A lone tryptophan sits in a loop beside a short helix, and together the loop and helix form the site studied here. The target is a knottin scorpion toxin-like domain-containing protein from Malvoideae, possibly just one domain of it, and the binder is an 89-residue helical miniprotein.

Target: MAKLLGPLPNYTFLFLSFLLLVYSGTKMVEAQLCERRSRAWATNFCPGNLLCNRQCRNVEGALSGACLREVLGFACYCYSRC

Starting binder: SEEVRILKKDARMYLRILRELLRRFKNGEGSAEELAREIMSVAGKAGMTIDRLLEMRQAAGEPDEEIDALADDFLRIKNEFKAEARAQQ

A model of the two together, with the target as the first chain:
């Protein structure tokens, strides 16, 4: 990776600022998430990601939800802090 | 848009059917197995229709209170059916 640390201090500041932003972003993703199947749907059925997310967030108290592929179809999974 | 209008009409129809089927299921009218099967079939169609509405709203970037109401209504009915089905086992 080439360093742009020549006689231009502004490039050093910009590079370090970028690294801080990336580092800050990665810190925000360190929270652990646990998954479990939504209580609302039967096995092997998910109506779509947005409804699944809405059920998980608004009814089941999770952070989010998504349809995941399973052997016989898709199921709605909710994700929460653990 | 015309597609959104048609989908809303379909969603309203499916929800009306679901509410009546759920009423019969809760009251023990007719065959519980047949009613549950019909509820699941109609709920599948309603769910896909409403998720499509949510997708189209998200893509348009504009709020739509009716789409939110349809989604919330559907989820209430679905969760109530699941609770009732477990209670009848």
């Amino acid at each position: 990776m080439a360093k742009l640390l020549g006689p231009l201090p502004n490039y050093t500041f910009l590079f370090l600022s970028f690294l801080l932003l990336v580092y800050s972003g990665t810190k925000m993703v360190e929270a652990q998430l646990c998954e479990r199947r939504s209580r609302a749907w039967a096995t092997n059925f998910c109506p779509g990601n947005l409804l699944c997310n809405r059920q998980c967030r608004n009814v089941e108290g999770a952070l989010s939800g998504a349809c995941l592929r399973e052997v016989l179809g898709f199921a709605c999974y909710c994700y929460s802090r653990c | 848009s015309e597609e959104v209008r048609i989908l809303k009409k379909d969603a309203r129809m499916y929800l009306r059917i679901l509410r009546e089927l759920l009423r019969r299921f809760k009251n023990g009218e007719g065959s519980a197995e047949e009613l549950a099967r019909e509820i699941m079939s109609v709920a599948g169609k309603a769910g896909m229709t409403i998720d499509r509405l949510l997708e189209m709203r998200q893509a348009a970037g504009e709020p739509d209170e009716e789409i939110d109401a349809l989604a919330d209504d559907f989820l209430r009915i679905k969760n109530e059916f699941k609770a009732e089905a477990r209670a009848q086992q």

Every structure and outcome described here is computed, not measured. Each round edits the current lead, initially the starting binder, and is judged against it.

## Round 1: Position 54

Binder Leu54 rests against the target's Leu50 and Leu51. What does Leu54 to Arg do?

Prediction: Binding is greatly weakened, and no reliable complex emerges. A positive charge probably suits neither the two leucines nor the target's nearby Arg54.

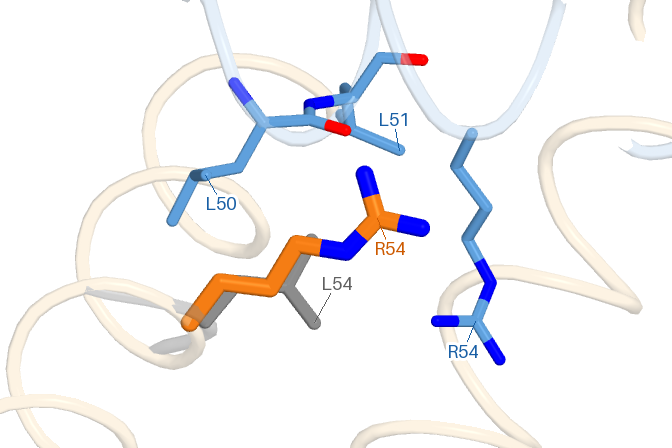
Leu54 to Arg overlaid on the lead near target Leu50, Leu51 and Arg54, with the old side chain gray, the new orange and the target blue. These views use one predicted model apiece and draw its polar contacts as dashes; a bond that most other predictions lack is treated as absent in the text.

## Round 2: Position 51

Binder Asp51 touches target Pro47, Gly48 and Leu51 and hydrogen-bonds to the backbone of Leu50 and Leu51. How does Asp51 to Val fare?

Prediction: The calculation strongly disfavors it and finds no dependable placement. Valine's side chain cannot accept hydrogen bonds, a likely cause.

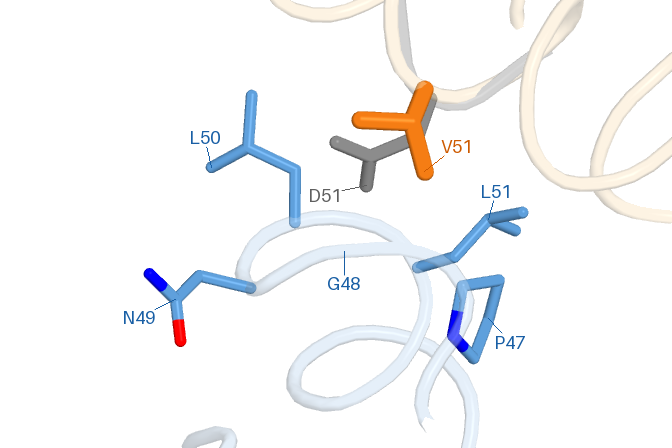
Asp51 to Val overlaid on the lead, beside target Pro47 through Leu51.

## Round 3: Position 51

What about Asp51 to Tyr, at the same backbone contact?

Prediction: This is expected to be a much weaker binder, with no settled pose. A bulky, neutral ring seems a poor substitute for a compact carboxylate.

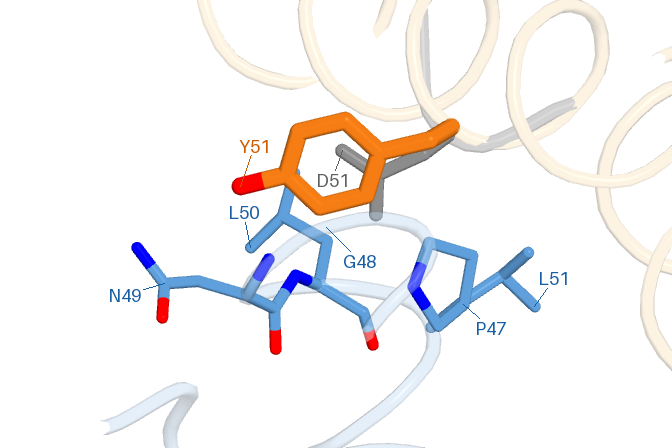
Asp51 to Tyr overlaid on the lead, beside target Pro47 through Leu51.

## Round 4: Positions 51 and 78

Like Asp51, binder Lys78 bonds to target backbone, in its case at Ala40. What follows from Asp51 to Pro with Lys78 to Leu?

Prediction: Predicted binding is sharply reduced, and the docking becomes uncertain. Both side chains lose their hydrogen-bonding groups, and proline may distort the helix, but the effects cannot be separated.

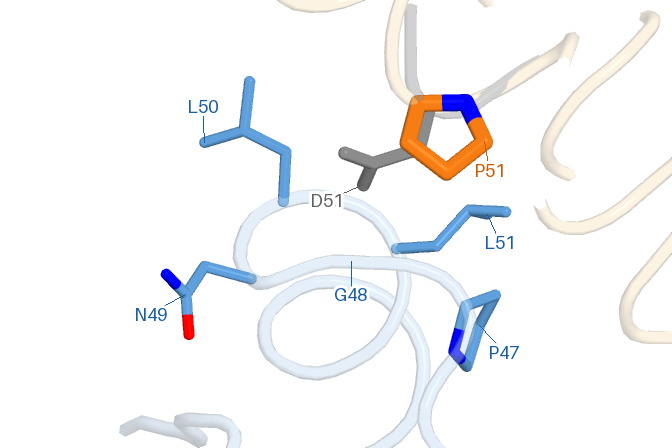
Asp51 to Pro overlaid on the lead, beside target Pro47 through Leu51.

## Round 5: Position 51

How does an amide serve at Asp51's backbone contact, in Asp51 to Gln?

Prediction: It is heavily disfavored and yields no trustworthy complex. Glutamine can accept hydrogen bonds, so the negative charge itself may matter.

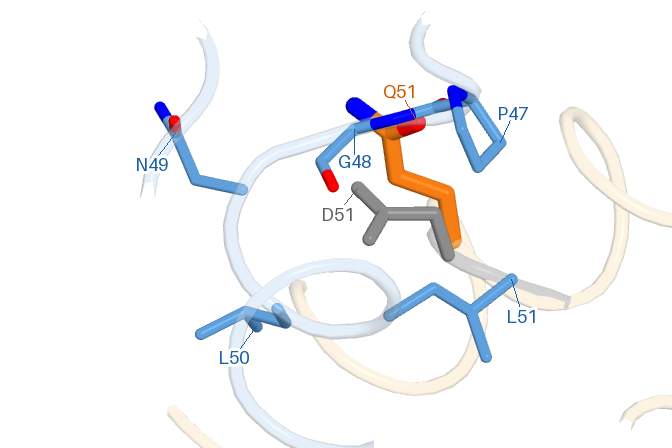
Asp51 to Gln overlaid on the lead, beside target Pro47 through Leu51.

## Round 6: Positions 54 and 82

Binder Leu54 covers the target's leucine pair, while Lys82 bonds to the backbone of target Arg39. What do Leu54 to Lys and Lys82 to Ile do together?

Prediction: The pair is predicted to weaken binding severely, leaving the pose unresolved. Lysine may repeat arginine's mismatch from round 1, though isoleucine could contribute.

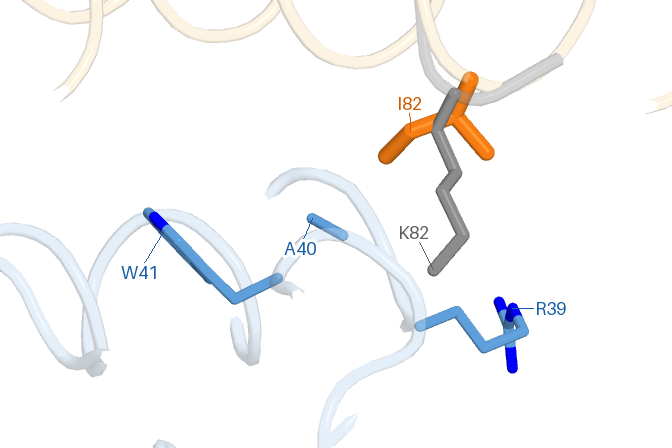
Lys82 to Ile overlaid on the lead, near target Arg39, Ala40 and Trp41.

## Round 7: Position 71

Binder Ala71 lies against target Arg54. What is the effect of Ala71 to Thr?

Prediction: A far weaker binder is expected, with no convincing placement. Space may be tight here, and threonine is also less suited to helices.

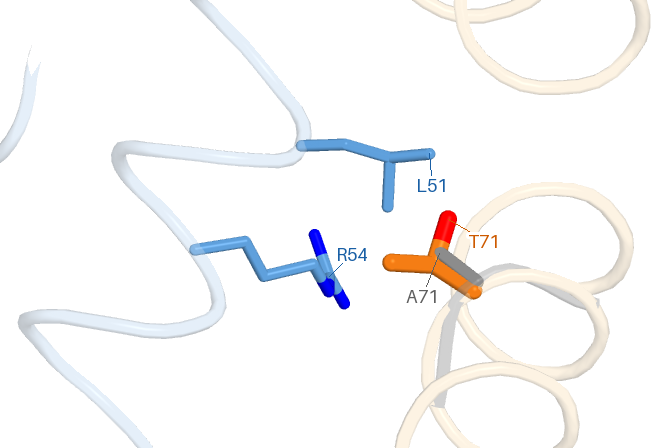
Ala71 to Thr overlaid on the lead, near target Leu51 and Arg54.

## Round 8: Positions 68 and 71

Binder Asp68 forms a salt bridge with target Arg54, which Ala71 also touches. How do Asp68 to Gly and Ala71 to Lys fare?

Prediction: Predicted binding falls steeply, and no clear complex forms. Removing an acid while adding a bulky base plausibly repels the arginine, though neither edit is tested alone.

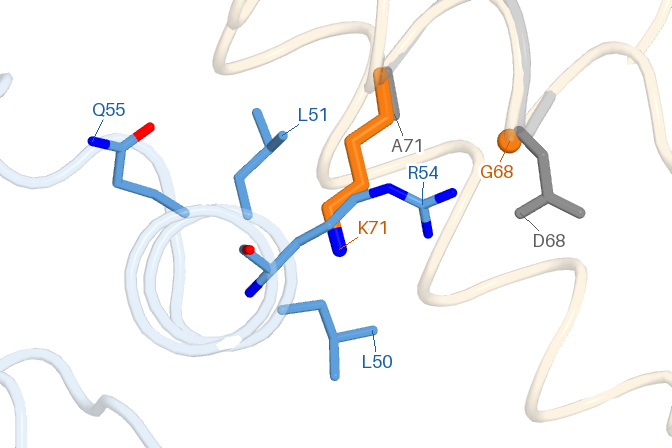
Asp68 to Gly and Ala71 to Lys overlaid on the lead, near target Leu50, Leu51, Arg54 and Gln55.

## Round 9: Position 51

Binder Asp51 still bonds to the backbone of target Leu50 and Leu51. What does Asp51 to Glu do?

Prediction: Predicted binding is improved, and this becomes the current lead. Glu51 keeps both bonds and adds one to target Asn49's backbone. It packs against Pro47, Gly48 and Leu50, while binder Gln58 loses touch with Leu50. The target's helix begins here, exposing backbone NH groups, and the longer acid probably caps them more fully.

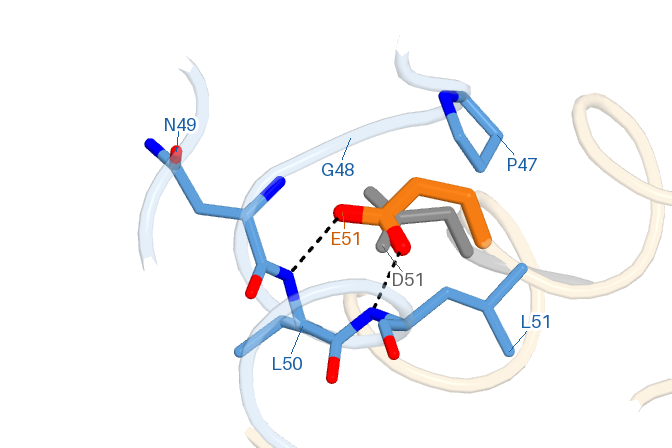
Asp51 to Glu beside target Pro47, Gly48, Asn49, Leu50 and Leu51.

## Round 10: Positions 72 and 79

Binder Asp72 makes a salt bridge with target Arg54, and Asn79 hydrogen-bonds to target Gln55. What comes of Asp72 to Tyr with Asn79 to Val?

Prediction: The calculation strongly disfavors the pair and cannot place it reliably. Either lost polar interaction could be responsible.

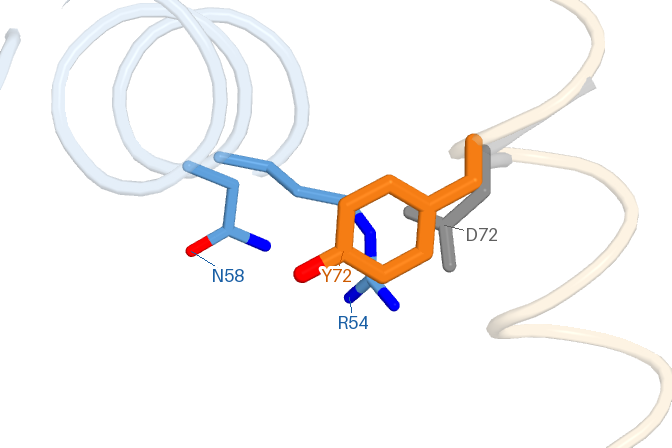
Asp72 to Tyr overlaid on the lead, near target Arg54 and Asn58.

## Round 11: Position 71

How does Ala71 to Leu fare where the alanine meets target Arg54?

Prediction: Binding is greatly reduced, with no credible pose. Leucine suits helices, so crowding is the simplest explanation for all three substitutions here.

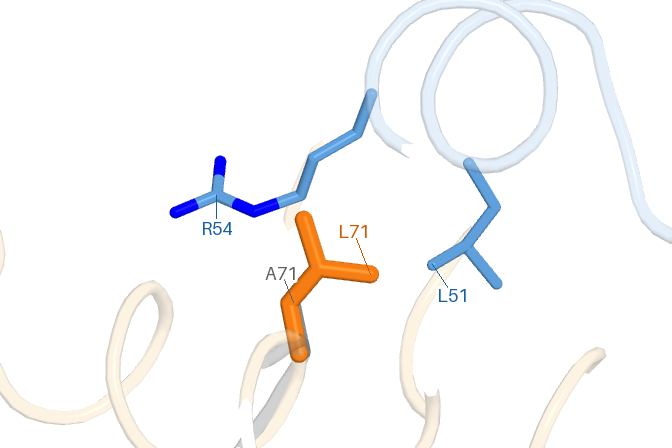
Ala71 to Leu overlaid on the lead, near target Leu51 and Arg54.

## Round 12: Position 82

In the current lead, binder Lys82 only grazes target Arg39, Ala40 and Ala42. What does Lys82 to Met do?

Prediction: It is expected to be a stronger binder and is carried forward. Met82 settles against Ala40, while binder Lys78 and Arg86 gain bonds to the backbone of Ala40 and Arg39, respectively. An uncharged chain may sit more comfortably against this loop.

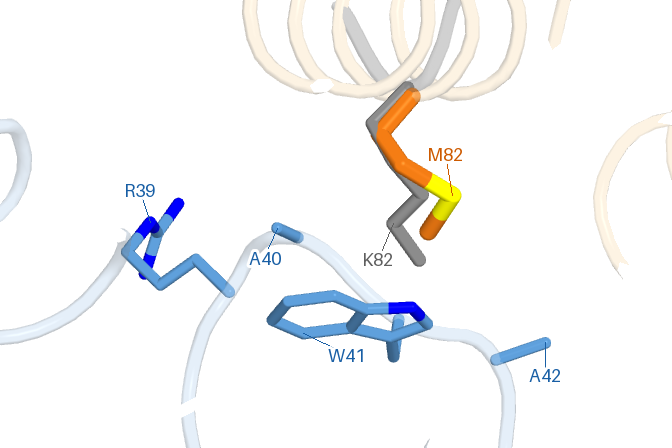
Lys82 to Met near target Arg39, Ala40, Trp41 and Ala42.

## Round 13: Position 81

Binder Phe81 has no consistent contact with the target. What is the effect of Phe81 to Tyr?

Prediction: The calculation favors the edit, which joins the current lead. Tyr81 makes no lasting contact either, so the contacts leave the gain unexplained.

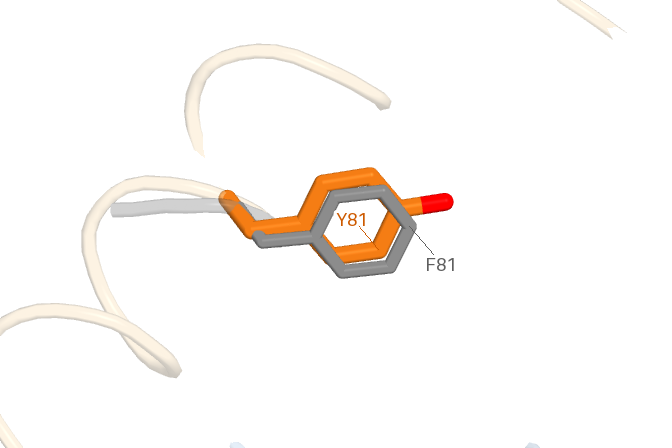
Phe81 to Tyr, with no target residue close enough to draw.

## Round 14: Positions 55 and 78

Binder Glu55 touches target Leu50, while Lys78 lies against Trp41 and bonds to Ala40's backbone. How do Glu55 to Val and Lys78 to Phe fare?

Prediction: Together they are predicted to strengthen binding, and both are kept. Val55 stays on Leu50, and Phe78 gives up the bond but meets both Trp41 and Phe45. Binder Met40 and Ala43 now reach Phe45 and Gln58 regains Leu50, though Phe74 leaves Trp41. Broader hydrophobic burial probably helps, but neither edit can be credited alone.

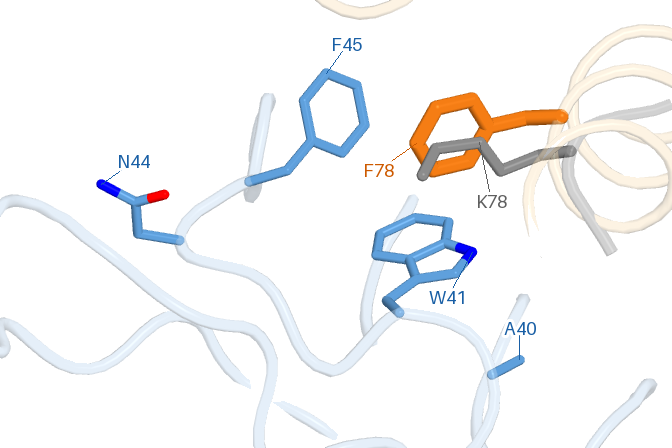
Lys78 to Phe near target Ala40, Trp41, Asn44 and Phe45.

## Round 15: Position 54

Binder Leu54 still spans target Leu50 and Leu51. What does Leu54 to Tyr do?

Prediction: Predicted binding is reduced. Tyr54 touches only Leu50, binder Ala71 parts from target Arg54, and binder Arg86 loses its bond to Arg39. The larger ring seems to shift the fit, a cost not offset by binder Arg57 moving away from the like-charged Arg54.

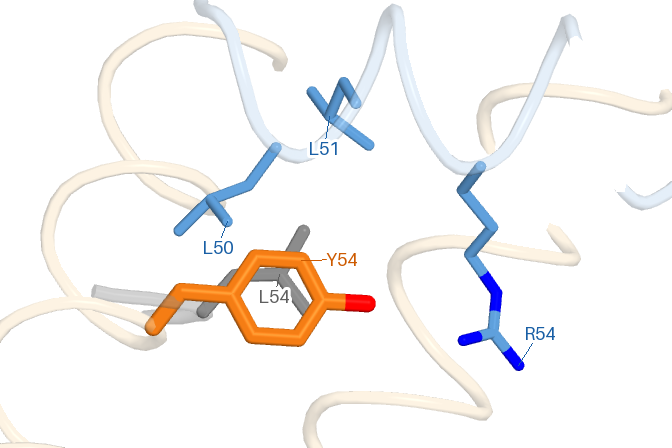
Leu54 to Tyr near target Leu50, Leu51 and Arg54.

## Round 16: Positions 68 and 74

Binder Asp68 pairs with target Arg54, and Phe74 contacts target Phe45 and Leu51. What follows from Asp68 to Gly with Phe74 to Leu?

Prediction: A weaker binder is expected. Gly68 offers Arg54 a backbone hydrogen bond in place of the salt bridge, and Leu74 scarcely reaches Leu51. Binder Gln58, Leu75 and Met82 lose contact with target Leu50, Leu51 and Trp41, respectively. Lost charge and looser packing may both contribute.

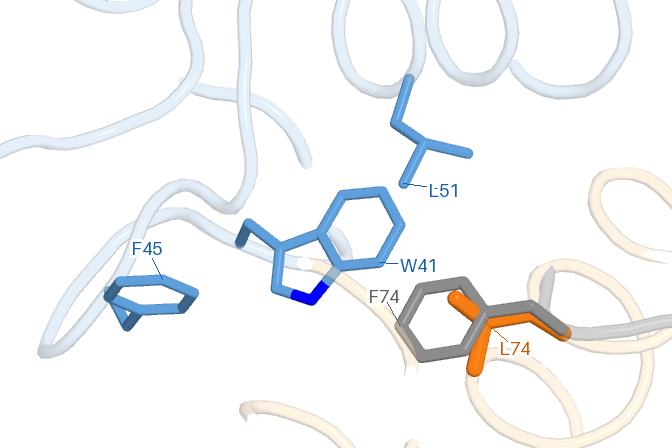
Phe74 to Leu near target Trp41, Phe45 and Leu51.

## Round 17: Positions 51 and 86

Binder Glu51 caps the target's helix, and Arg86 bonds to the backbone of target Arg39 and Ala40. What do Glu51 to Gly and Arg86 to Trp do?

Prediction: The pair is strongly disfavored and has no dependable pose. Earlier rounds suggest that losing the acid could suffice, but tryptophan's share is unknown.

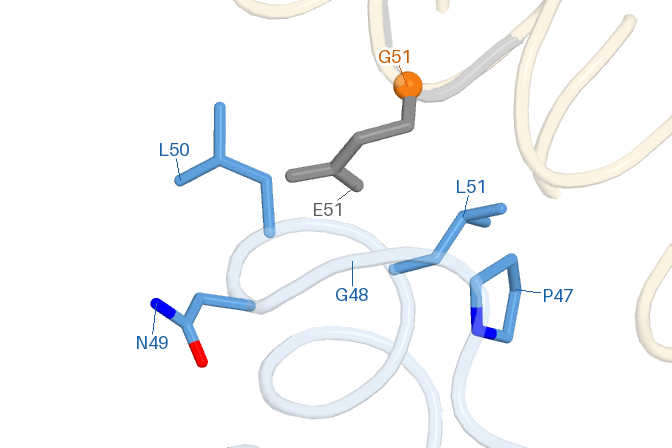
Glu51 to Gly overlaid on the lead, beside target Pro47 through Leu51.

## Round 18: Position 51

Binder Glu51 bonds to the backbone of target Asn49, Leu50 and Leu51. How does Glu51 to Arg fare?

Prediction: The edit is predicted to weaken binding greatly. Arg51 touches only Gly48, and the capping bonds vanish. Binder Met82 shifts from target Trp41 to Ala40, Asn79 loses its bond to Trp41, and Gln58 leaves Leu50. A hydrogen-bond donor is probably mismatched with exposed NH groups.

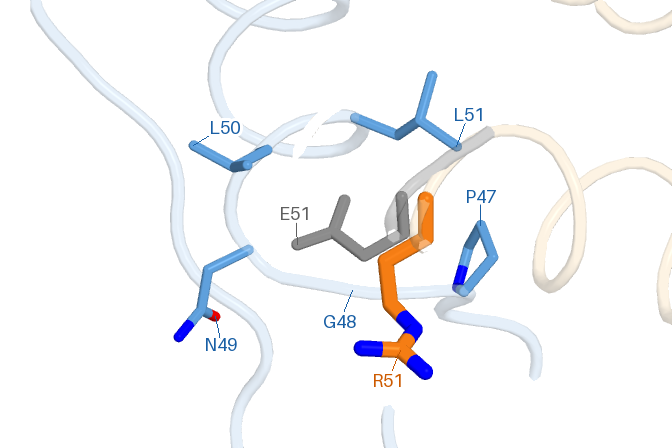
Glu51 to Arg beside target Pro47 through Leu51.

## What this target wants

The best design is the lead from round 14, carrying Asp51 to Glu, Glu55 to Val, Lys78 to Phe, Phe81 to Tyr and Lys82 to Met. Its interface is confidently modelled, and it is expected to bind far more strongly than the starting binder.

Final binder: SEEVRILKKDARMYLRILRELLRRFKNGEGSAEELAREIMSVAGKAGMTIERLLVMRQAAGEPDEEIDALADDFLRIFNEYMAEARAQQ

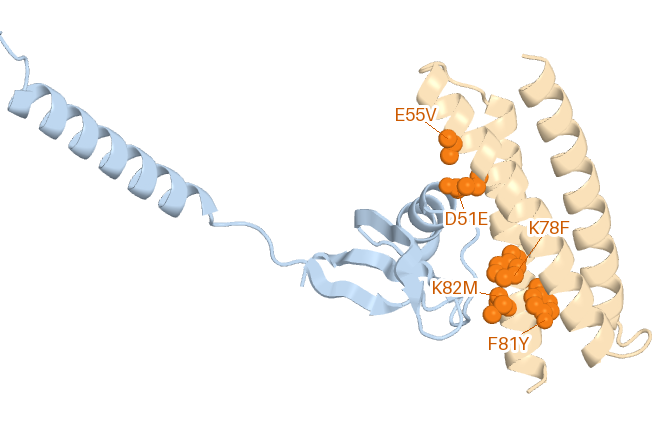
The final complex, with the target pale blue, the binder pale orange and the changed side chains as orange spheres.

The predictions favor an acid at binder position 51, preferably glutamate, to cap the target's helix. Around target Arg54, they favor a small Ala71 flanked by Asp68 and Asp72, although those acids were changed only in paired edits.

They also favor a continuous hydrophobic face: binder Leu54 and Val55 at the target's leucine pair, with Phe74, Leu75, Phe78 and Met82 spread across target Leu51, Phe45 and Trp41. At the rim, binder Asn79 bonds to target Trp41 and Gln55, and Arg86 to the loop's backbone. Tyr81 is favored for reasons that remain unclear.

The calculations argue against neutral or positive side chains at binder position 51, positive charge or a bulky ring at 54, and anything larger than alanine at 71.